# Shaping a minibinder for a DUF3597 protein

The target is a DUF3597 domain-containing protein from Granulibacter bethesdensis, possibly represented here by a single domain.

Target sequence: MSLFNSIVDKIVHYASNLVSGAKADPASAKPEPGETSTASSGAVSGTGSSLQSVDIGATLSRLAEQHGQGLNWQSSIVDLLKLLGLDSSLQARQTLANELNVHAGEAGSAEQNIALHQAVVQKLAAHGGKWPG

Starting minibinder, 92 residues: SNENARLLIILKGMHSNFVNDMDELQEKIDDPDSELDDIKDFLKILKHFRKQAKSKLKKLDKKDPKSKRLIKKFKKAFKRLDKLSDEVDDLN

The site spans helices and loops. On the target, polar N72, S75 and S76 lead into a helix bearing V78, D79 and K82. Further along the chain come S88, S89, L90 and R93, then a loop through G108 and S109 that enters a helix at A110.

The binder's first helix presents I9, S16, N17, N20, D21 and E24, and its second presents F42, I45, F49 and Q52. Each design makes substitutions in the incumbent, the best binder so far. All structures and changes in binding here are computed, and none is measured.

## 1. E24R and F49V

Problem: What happens when the starting binder takes E24R and F49V?

Solution: It is predicted to bind far worse. E24 rests against target S89 and hydrogen-bonds to the L90 backbone, while F49 covers target S109 and A110. The variant cannot be placed reliably. Charge reversal, loss of the ring or both may be responsible.

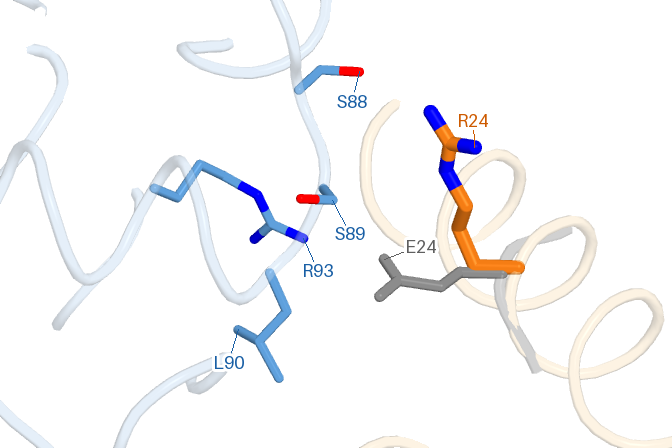
E24R overlaid on the incumbent's pose near target S89, L90 and R93, with the old side chain gray, the new one orange and target residues blue. Dashes in these pictures mark polar contacts in a single prediction; the description keeps to bonds found in a majority of the models.

## 2. N20W and Q52K

Problem: How does the binder fare with N20W and Q52K?

Solution: The modelled interface deteriorates sharply, leaving no dependable arrangement. N20 hydrogen-bonds to target K82 and S88, and Q52 to target E111 and the A110 backbone. An amide both donates and accepts hydrogen bonds, a versatility that tryptophan and lysine lack and that may matter here.

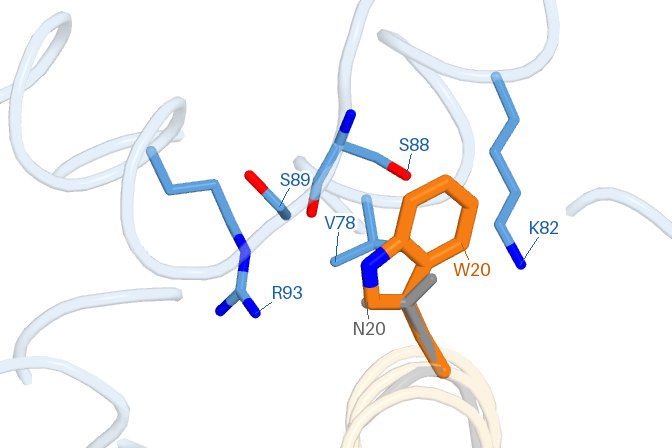
N20W superimposed on the incumbent's pose, with target V78, K82 and S88.

## 3. S16W

Problem: What does S16W do on its own?

Solution: It is predicted to weaken binding greatly. The small hydroxyl of S16 hydrogen-bonds to target N72 and D79. A bulky indole plausibly crowds this polar spot, although the variant's placement is too uncertain to show it.

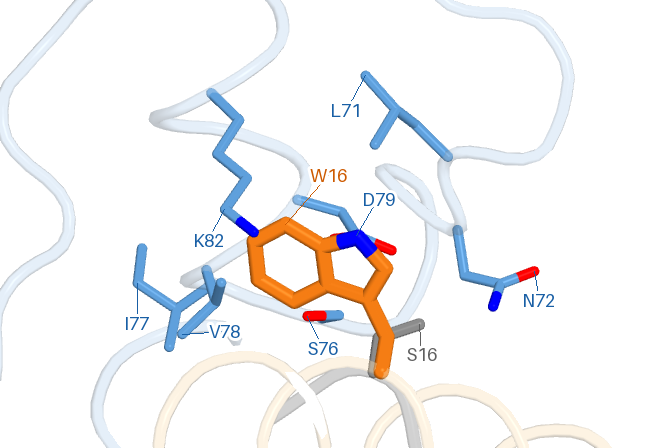
S16W laid over the incumbent's pose, beside target N72, S76 and D79.

## 4. D21E and F49P

Problem: What should we expect of D21E with F49P?

Solution: This design is expected to be a much weaker binder, and its position is unresolved. D21 forms a salt bridge with target R93, and glutamate keeps the charge but lengthens the reach. Proline removes the ring lying on target S109 and A110 and may distort the binder's second helix. Either could account for the loss.

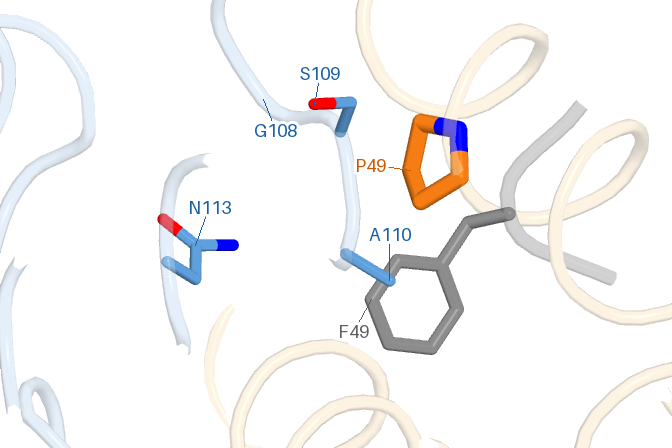
F49P with target G108, S109, A110 and N113.

## 5. S16N

Problem: How does the interface respond to S16N?

Solution: The substitution is predicted to impair binding severely, and no trustworthy complex emerges. Asparagine could in principle replace serine's hydrogen bonds to target N72 and D79, so the contacts do not explain the result.

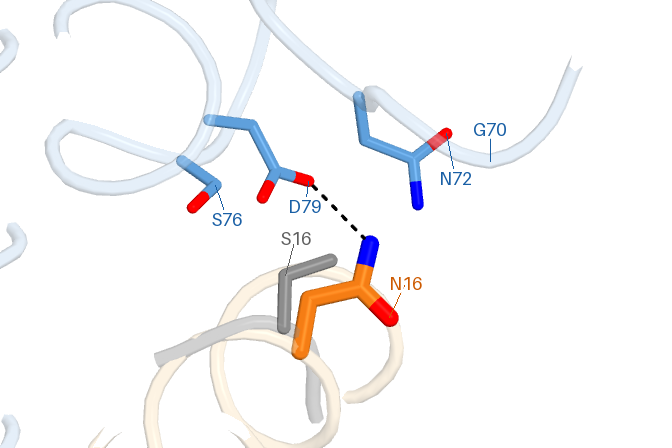
S16N among target G70, N72, S76 and D79.

## 6. I9K and S16R

Problem: What follows from adding positive charge through I9K and S16R?

Solution: The design is predicted to bind much worse, with no clear docking position. I9 bonds to target S75 through its backbone, which lysine could also do. Arginine may be too long for serine's place beside target N72 and D79, but the two effects cannot be separated.

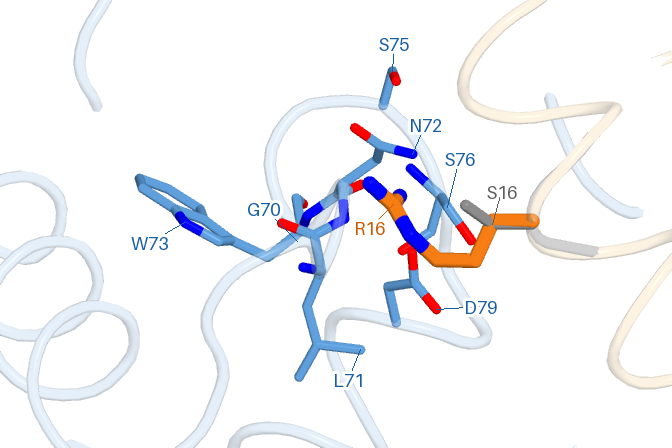
S16R overlaid on the incumbent's pose, near target N72, S75 and D79.

## 7. N17E

Problem: What is the effect of N17E, in the first helix?

Solution: The modelled interface improves greatly, and this design becomes the incumbent. N17 hydrogen-bonds to target S76 and lies against V78 and N113. E17 keeps these contacts, fits against S76, and adds hydrogen bonds to N113 and the backbone of target I77. Its longer arm probably brings a strong acceptor, the carboxylate, within reach of those donors. E17 carries forward.

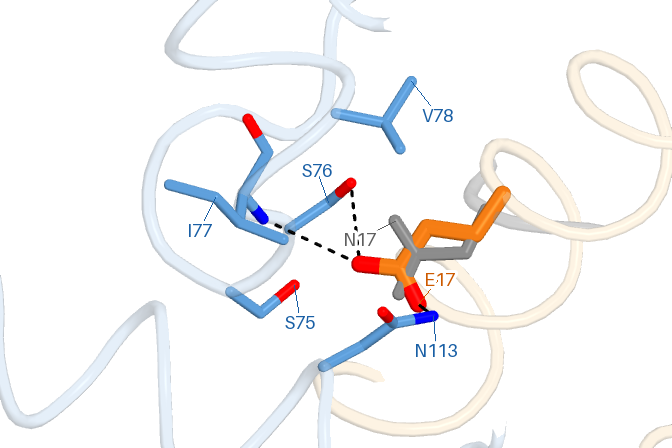
N17E with target S76, I77, V78 and N113.

## 8. E17Q and F42D

Problem: Where do E17Q and F42D take the new incumbent?

Solution: Together they are predicted to weaken binding substantially. Q17 still meets target V78 and N113, but trades S76 and I77 for backbone bonds at G108 and S109. D42 loses the contact F42 makes with target L90. Elsewhere, binder I9 and K12 lose their backbone bonds, and Q52 no longer nestles against target A110. The damage cannot be assigned to either substitution alone.

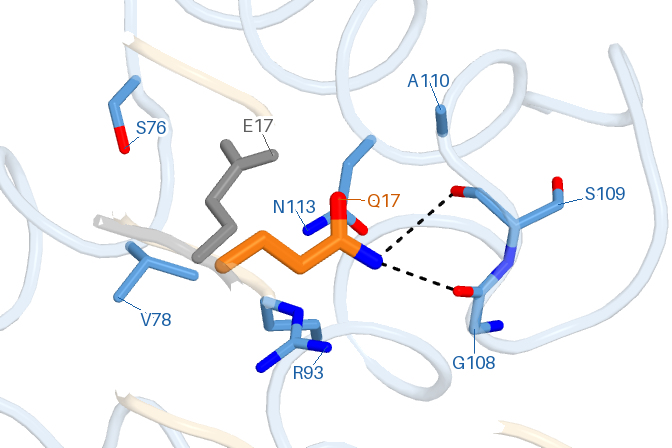
E17Q amid target S76, V78, G108, S109 and N113.

## 9. D21K and F49M

Problem: How does a design with D21K and F49M compare?

Solution: It is expected to be a far weaker binder, and its geometry is uncertain. Lysine puts a positive charge where D21 pairs with target R93, suggesting repulsion. Methionine stays hydrophobic but lacks the flat face that F49 offers target S109 and A110.

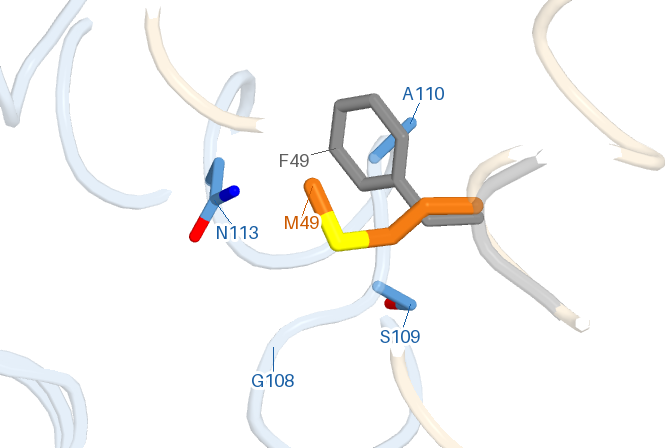
F49M superimposed on the incumbent's pose, by target S109 and A110.

## 10. N20E and I45S

Problem: What comes of combining N20E with I45S?

Solution: The modelled interface deteriorates badly, with no reliable fit. N20 contacts target V78 and K82, and I45 leans on target G108. Glutamate might seem a natural partner for K82, but any attraction may be outweighed by its extra length or by the packing lost with serine.

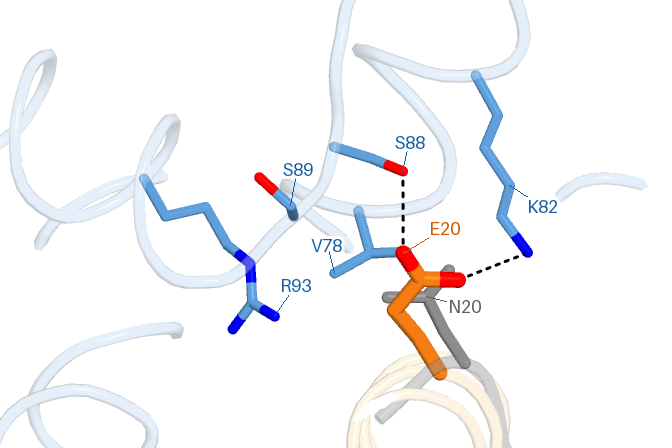
N20E near target V78, K82 and S88.

## 11. D21A and F42M

Problem: Which way do D21A and F42M move the prediction?

Solution: The pair is predicted to impair binding heavily, leaving the complex poorly defined. Alanine cannot maintain the salt bridge to target R93, and flexible methionine may cover target L90 less well than phenylalanine does.

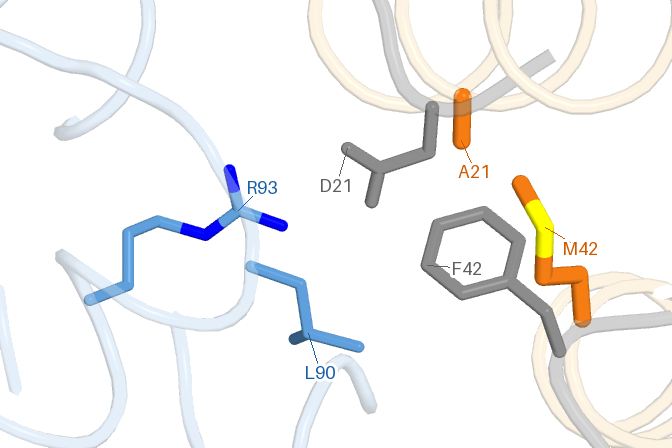
D21A and F42M with target L90 and R93.

## 12. E24S

Problem: What does shortening a side chain with E24S do?

Solution: The design is predicted to bind worse. S24 makes no lasting target contact, whereas E24 reaches target S89 and the L90 backbone. Binder N20 also stops packing against target K82. Serine can hydrogen-bond, but it seems too short to span this gap.

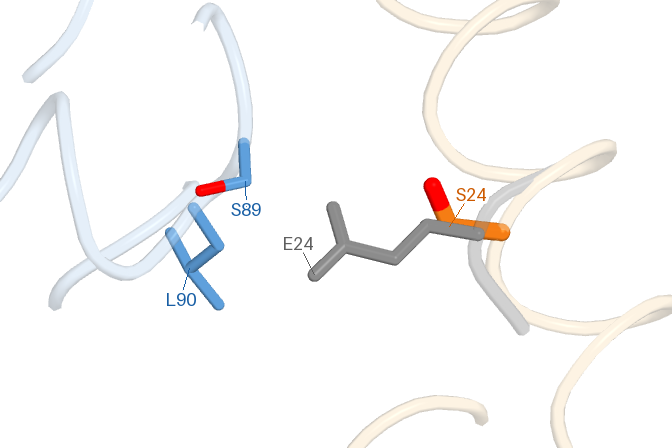
E24S beside target S89 and L90.

## 13. E17A and F42E

Problem: What if E17A and F42E move an acid from one helix to the other?

Solution: A much weaker binder is expected. A17 retains only the contact with target V78, losing the hydrogen bonds to S76, I77 and N113. E42 merely grazes target L90, whose hydrocarbon side chain is a poor partner for a charge. Both losses may contribute.

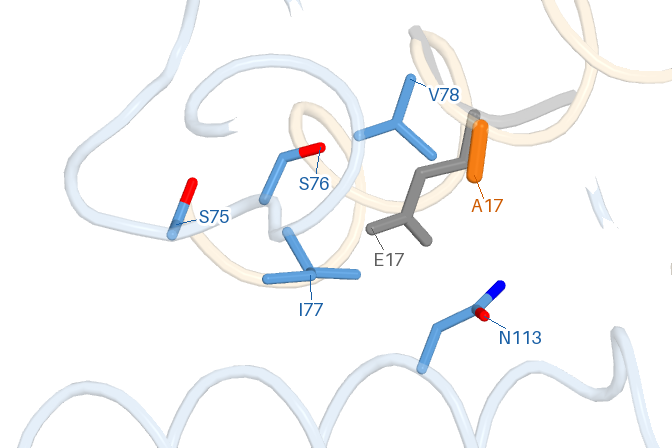
E17A facing target S76, I77, V78 and N113.

## 14. I9F

Problem: What difference does I9F make?

Solution: Predicted binding is essentially unchanged, so the incumbent stays. F9 preserves the backbone hydrogen bond to target S75 and adds packing against Q74 and S75. Extra contact need not bring a predicted gain.

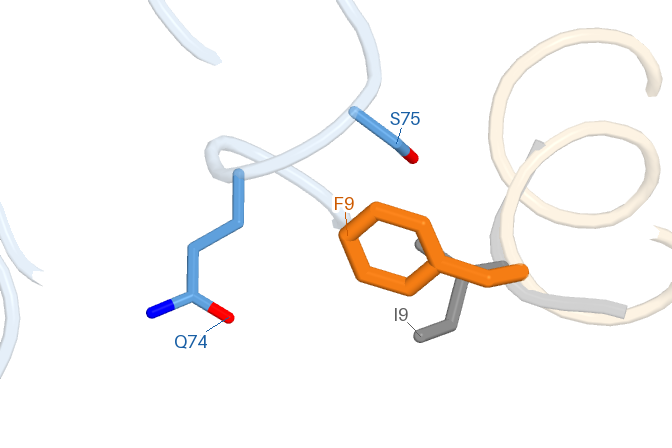
I9F next to target Q74 and S75.

## 15. S16D and K56R

Problem: How do S16D and K56R play out together?

Solution: They are predicted to strengthen binding, and both join E17 in the new incumbent. D16 keeps the hydrogen bond to target N72 but now rests against D79 without bonding to it, bringing like charges close. Binder K12 loses its backbone bond to target N72. On the second helix, R56 only brushes target I114, as K56 does. These contacts do not explain the gain, and neither substitution can claim it alone.

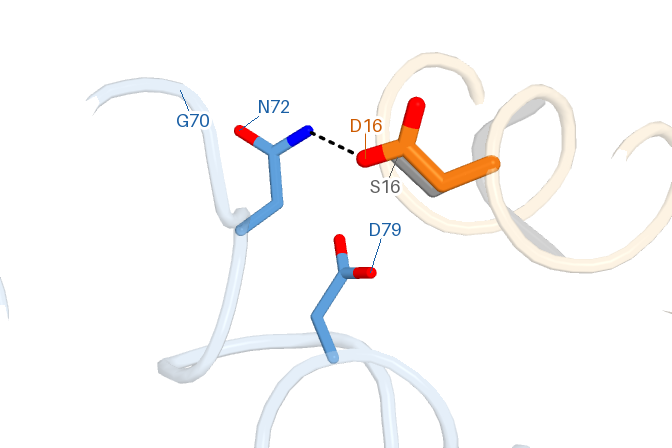
S16D with target G70, N72 and D79.

## 16. E24I

Problem: What does this incumbent make of E24I?

Solution: The modelled interface deteriorates drastically, and the binder's placement becomes doubtful. Isoleucine's branched hydrocarbon cannot reproduce glutamate's hydrogen bond to the target L90 backbone, and it may also sit awkwardly against S89.

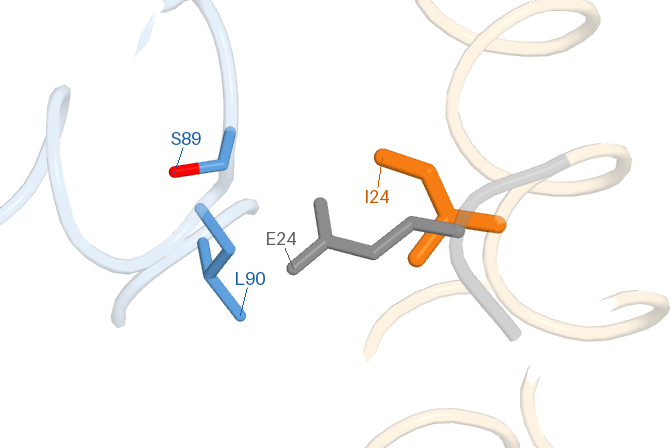
E24I alongside target S89 and L90.

## 17. E24Y and R56S

Problem: What results from E24Y together with R56S?

Solution: The design is predicted to bind far worse and has no well-defined orientation. Tyrosine replaces the carboxylate at target S89 and L90, while serine replaces a residue that only skims target I114. The earlier single substitutions make position 24 the likelier cause, though R56S may contribute.

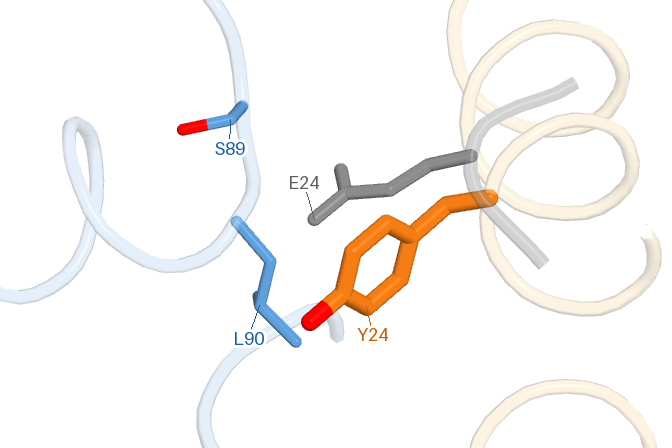
E24Y near target S89 and L90.

## 18. I9M and D21L

Problem: How does the binder respond to I9M and D21L?

Solution: These substitutions are predicted to weaken binding sharply, with no credible complex to inspect. Methionine could keep the backbone bond to target S75, but leucine cannot form a salt bridge with target R93, which is the more probable difficulty.

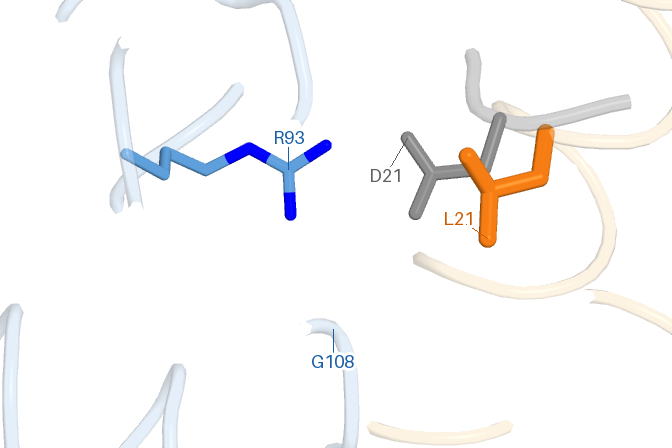
D21L with target R93 and G108.

## 19. D21E and F42T

Problem: What happens when D21E is paired with F42T?

Solution: The design is expected to be a far weaker binder, and where it sits is unclear. Glutamate may misalign the charge facing target R93, and threonine offers target L90 much less nonpolar surface than phenylalanine. Their shares of the loss are unknown.

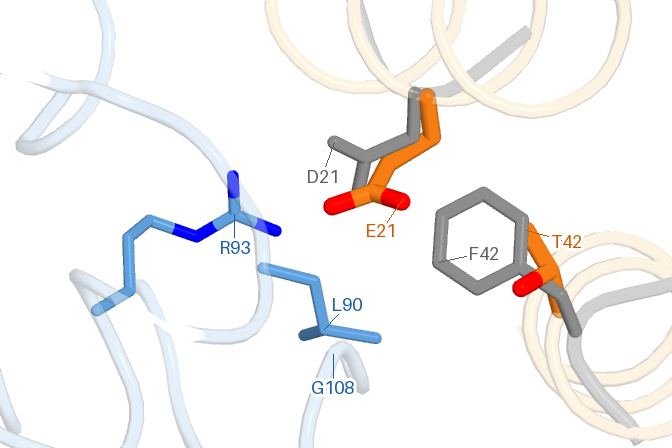
D21E and F42T laid over the incumbent's pose, with target L90, R93 and G108.

## What this target wants

The best design carries S16D, N17E and K56R. It is predicted to bind far better than the starting binder, and its interface is modelled with confidence.

Final sequence: SNENARLLIILKGMHDEFVNDMDELQEKIDDPDSELDDIKDFLKILKHFRKQAKSRLKKLDKKDPKSKRLIKKFKKAFKRLDKLSDEVDDLN

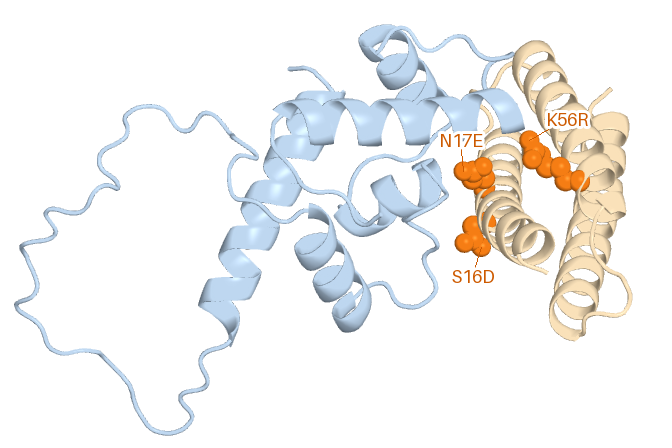
The whole final complex, with the target pale blue, the binder pale orange and the side chains changed by S16D, N17E and K56R as orange spheres.

The predictions favor a polar, largely acidic face on the binder's first helix. The clearest preferences are glutamate at 17, hydrogen-bonding to target S76, N113 and the I77 backbone, and glutamate at 24, reaching the target L90 backbone. They also favor keeping D21 opposite target R93 and N20 against target V78 and K82, although those positions change only in pairs. Position 16 accommodates serine or, in the company of E17 and R56, aspartate. Position 9 bonds through its backbone and takes isoleucine or phenylalanine about equally well.

Nonpolar packing completes the modelled interface: binder F42 on target L90, I45 on target G108, F49 on target S109 and A110, and M14 on target A110, whose backbone also bonds to the amide of binder Q52. Support for the second-helix residues comes only from paired substitutions, and M14 is untested.

The predictions argue against tryptophan or asparagine at 16, and against replacing the glutamate at 24. With less certainty about individual causes, they also discourage arginine at 16, giving up E17 or D21, and making the second helix's hydrophobic contacts smaller or more polar.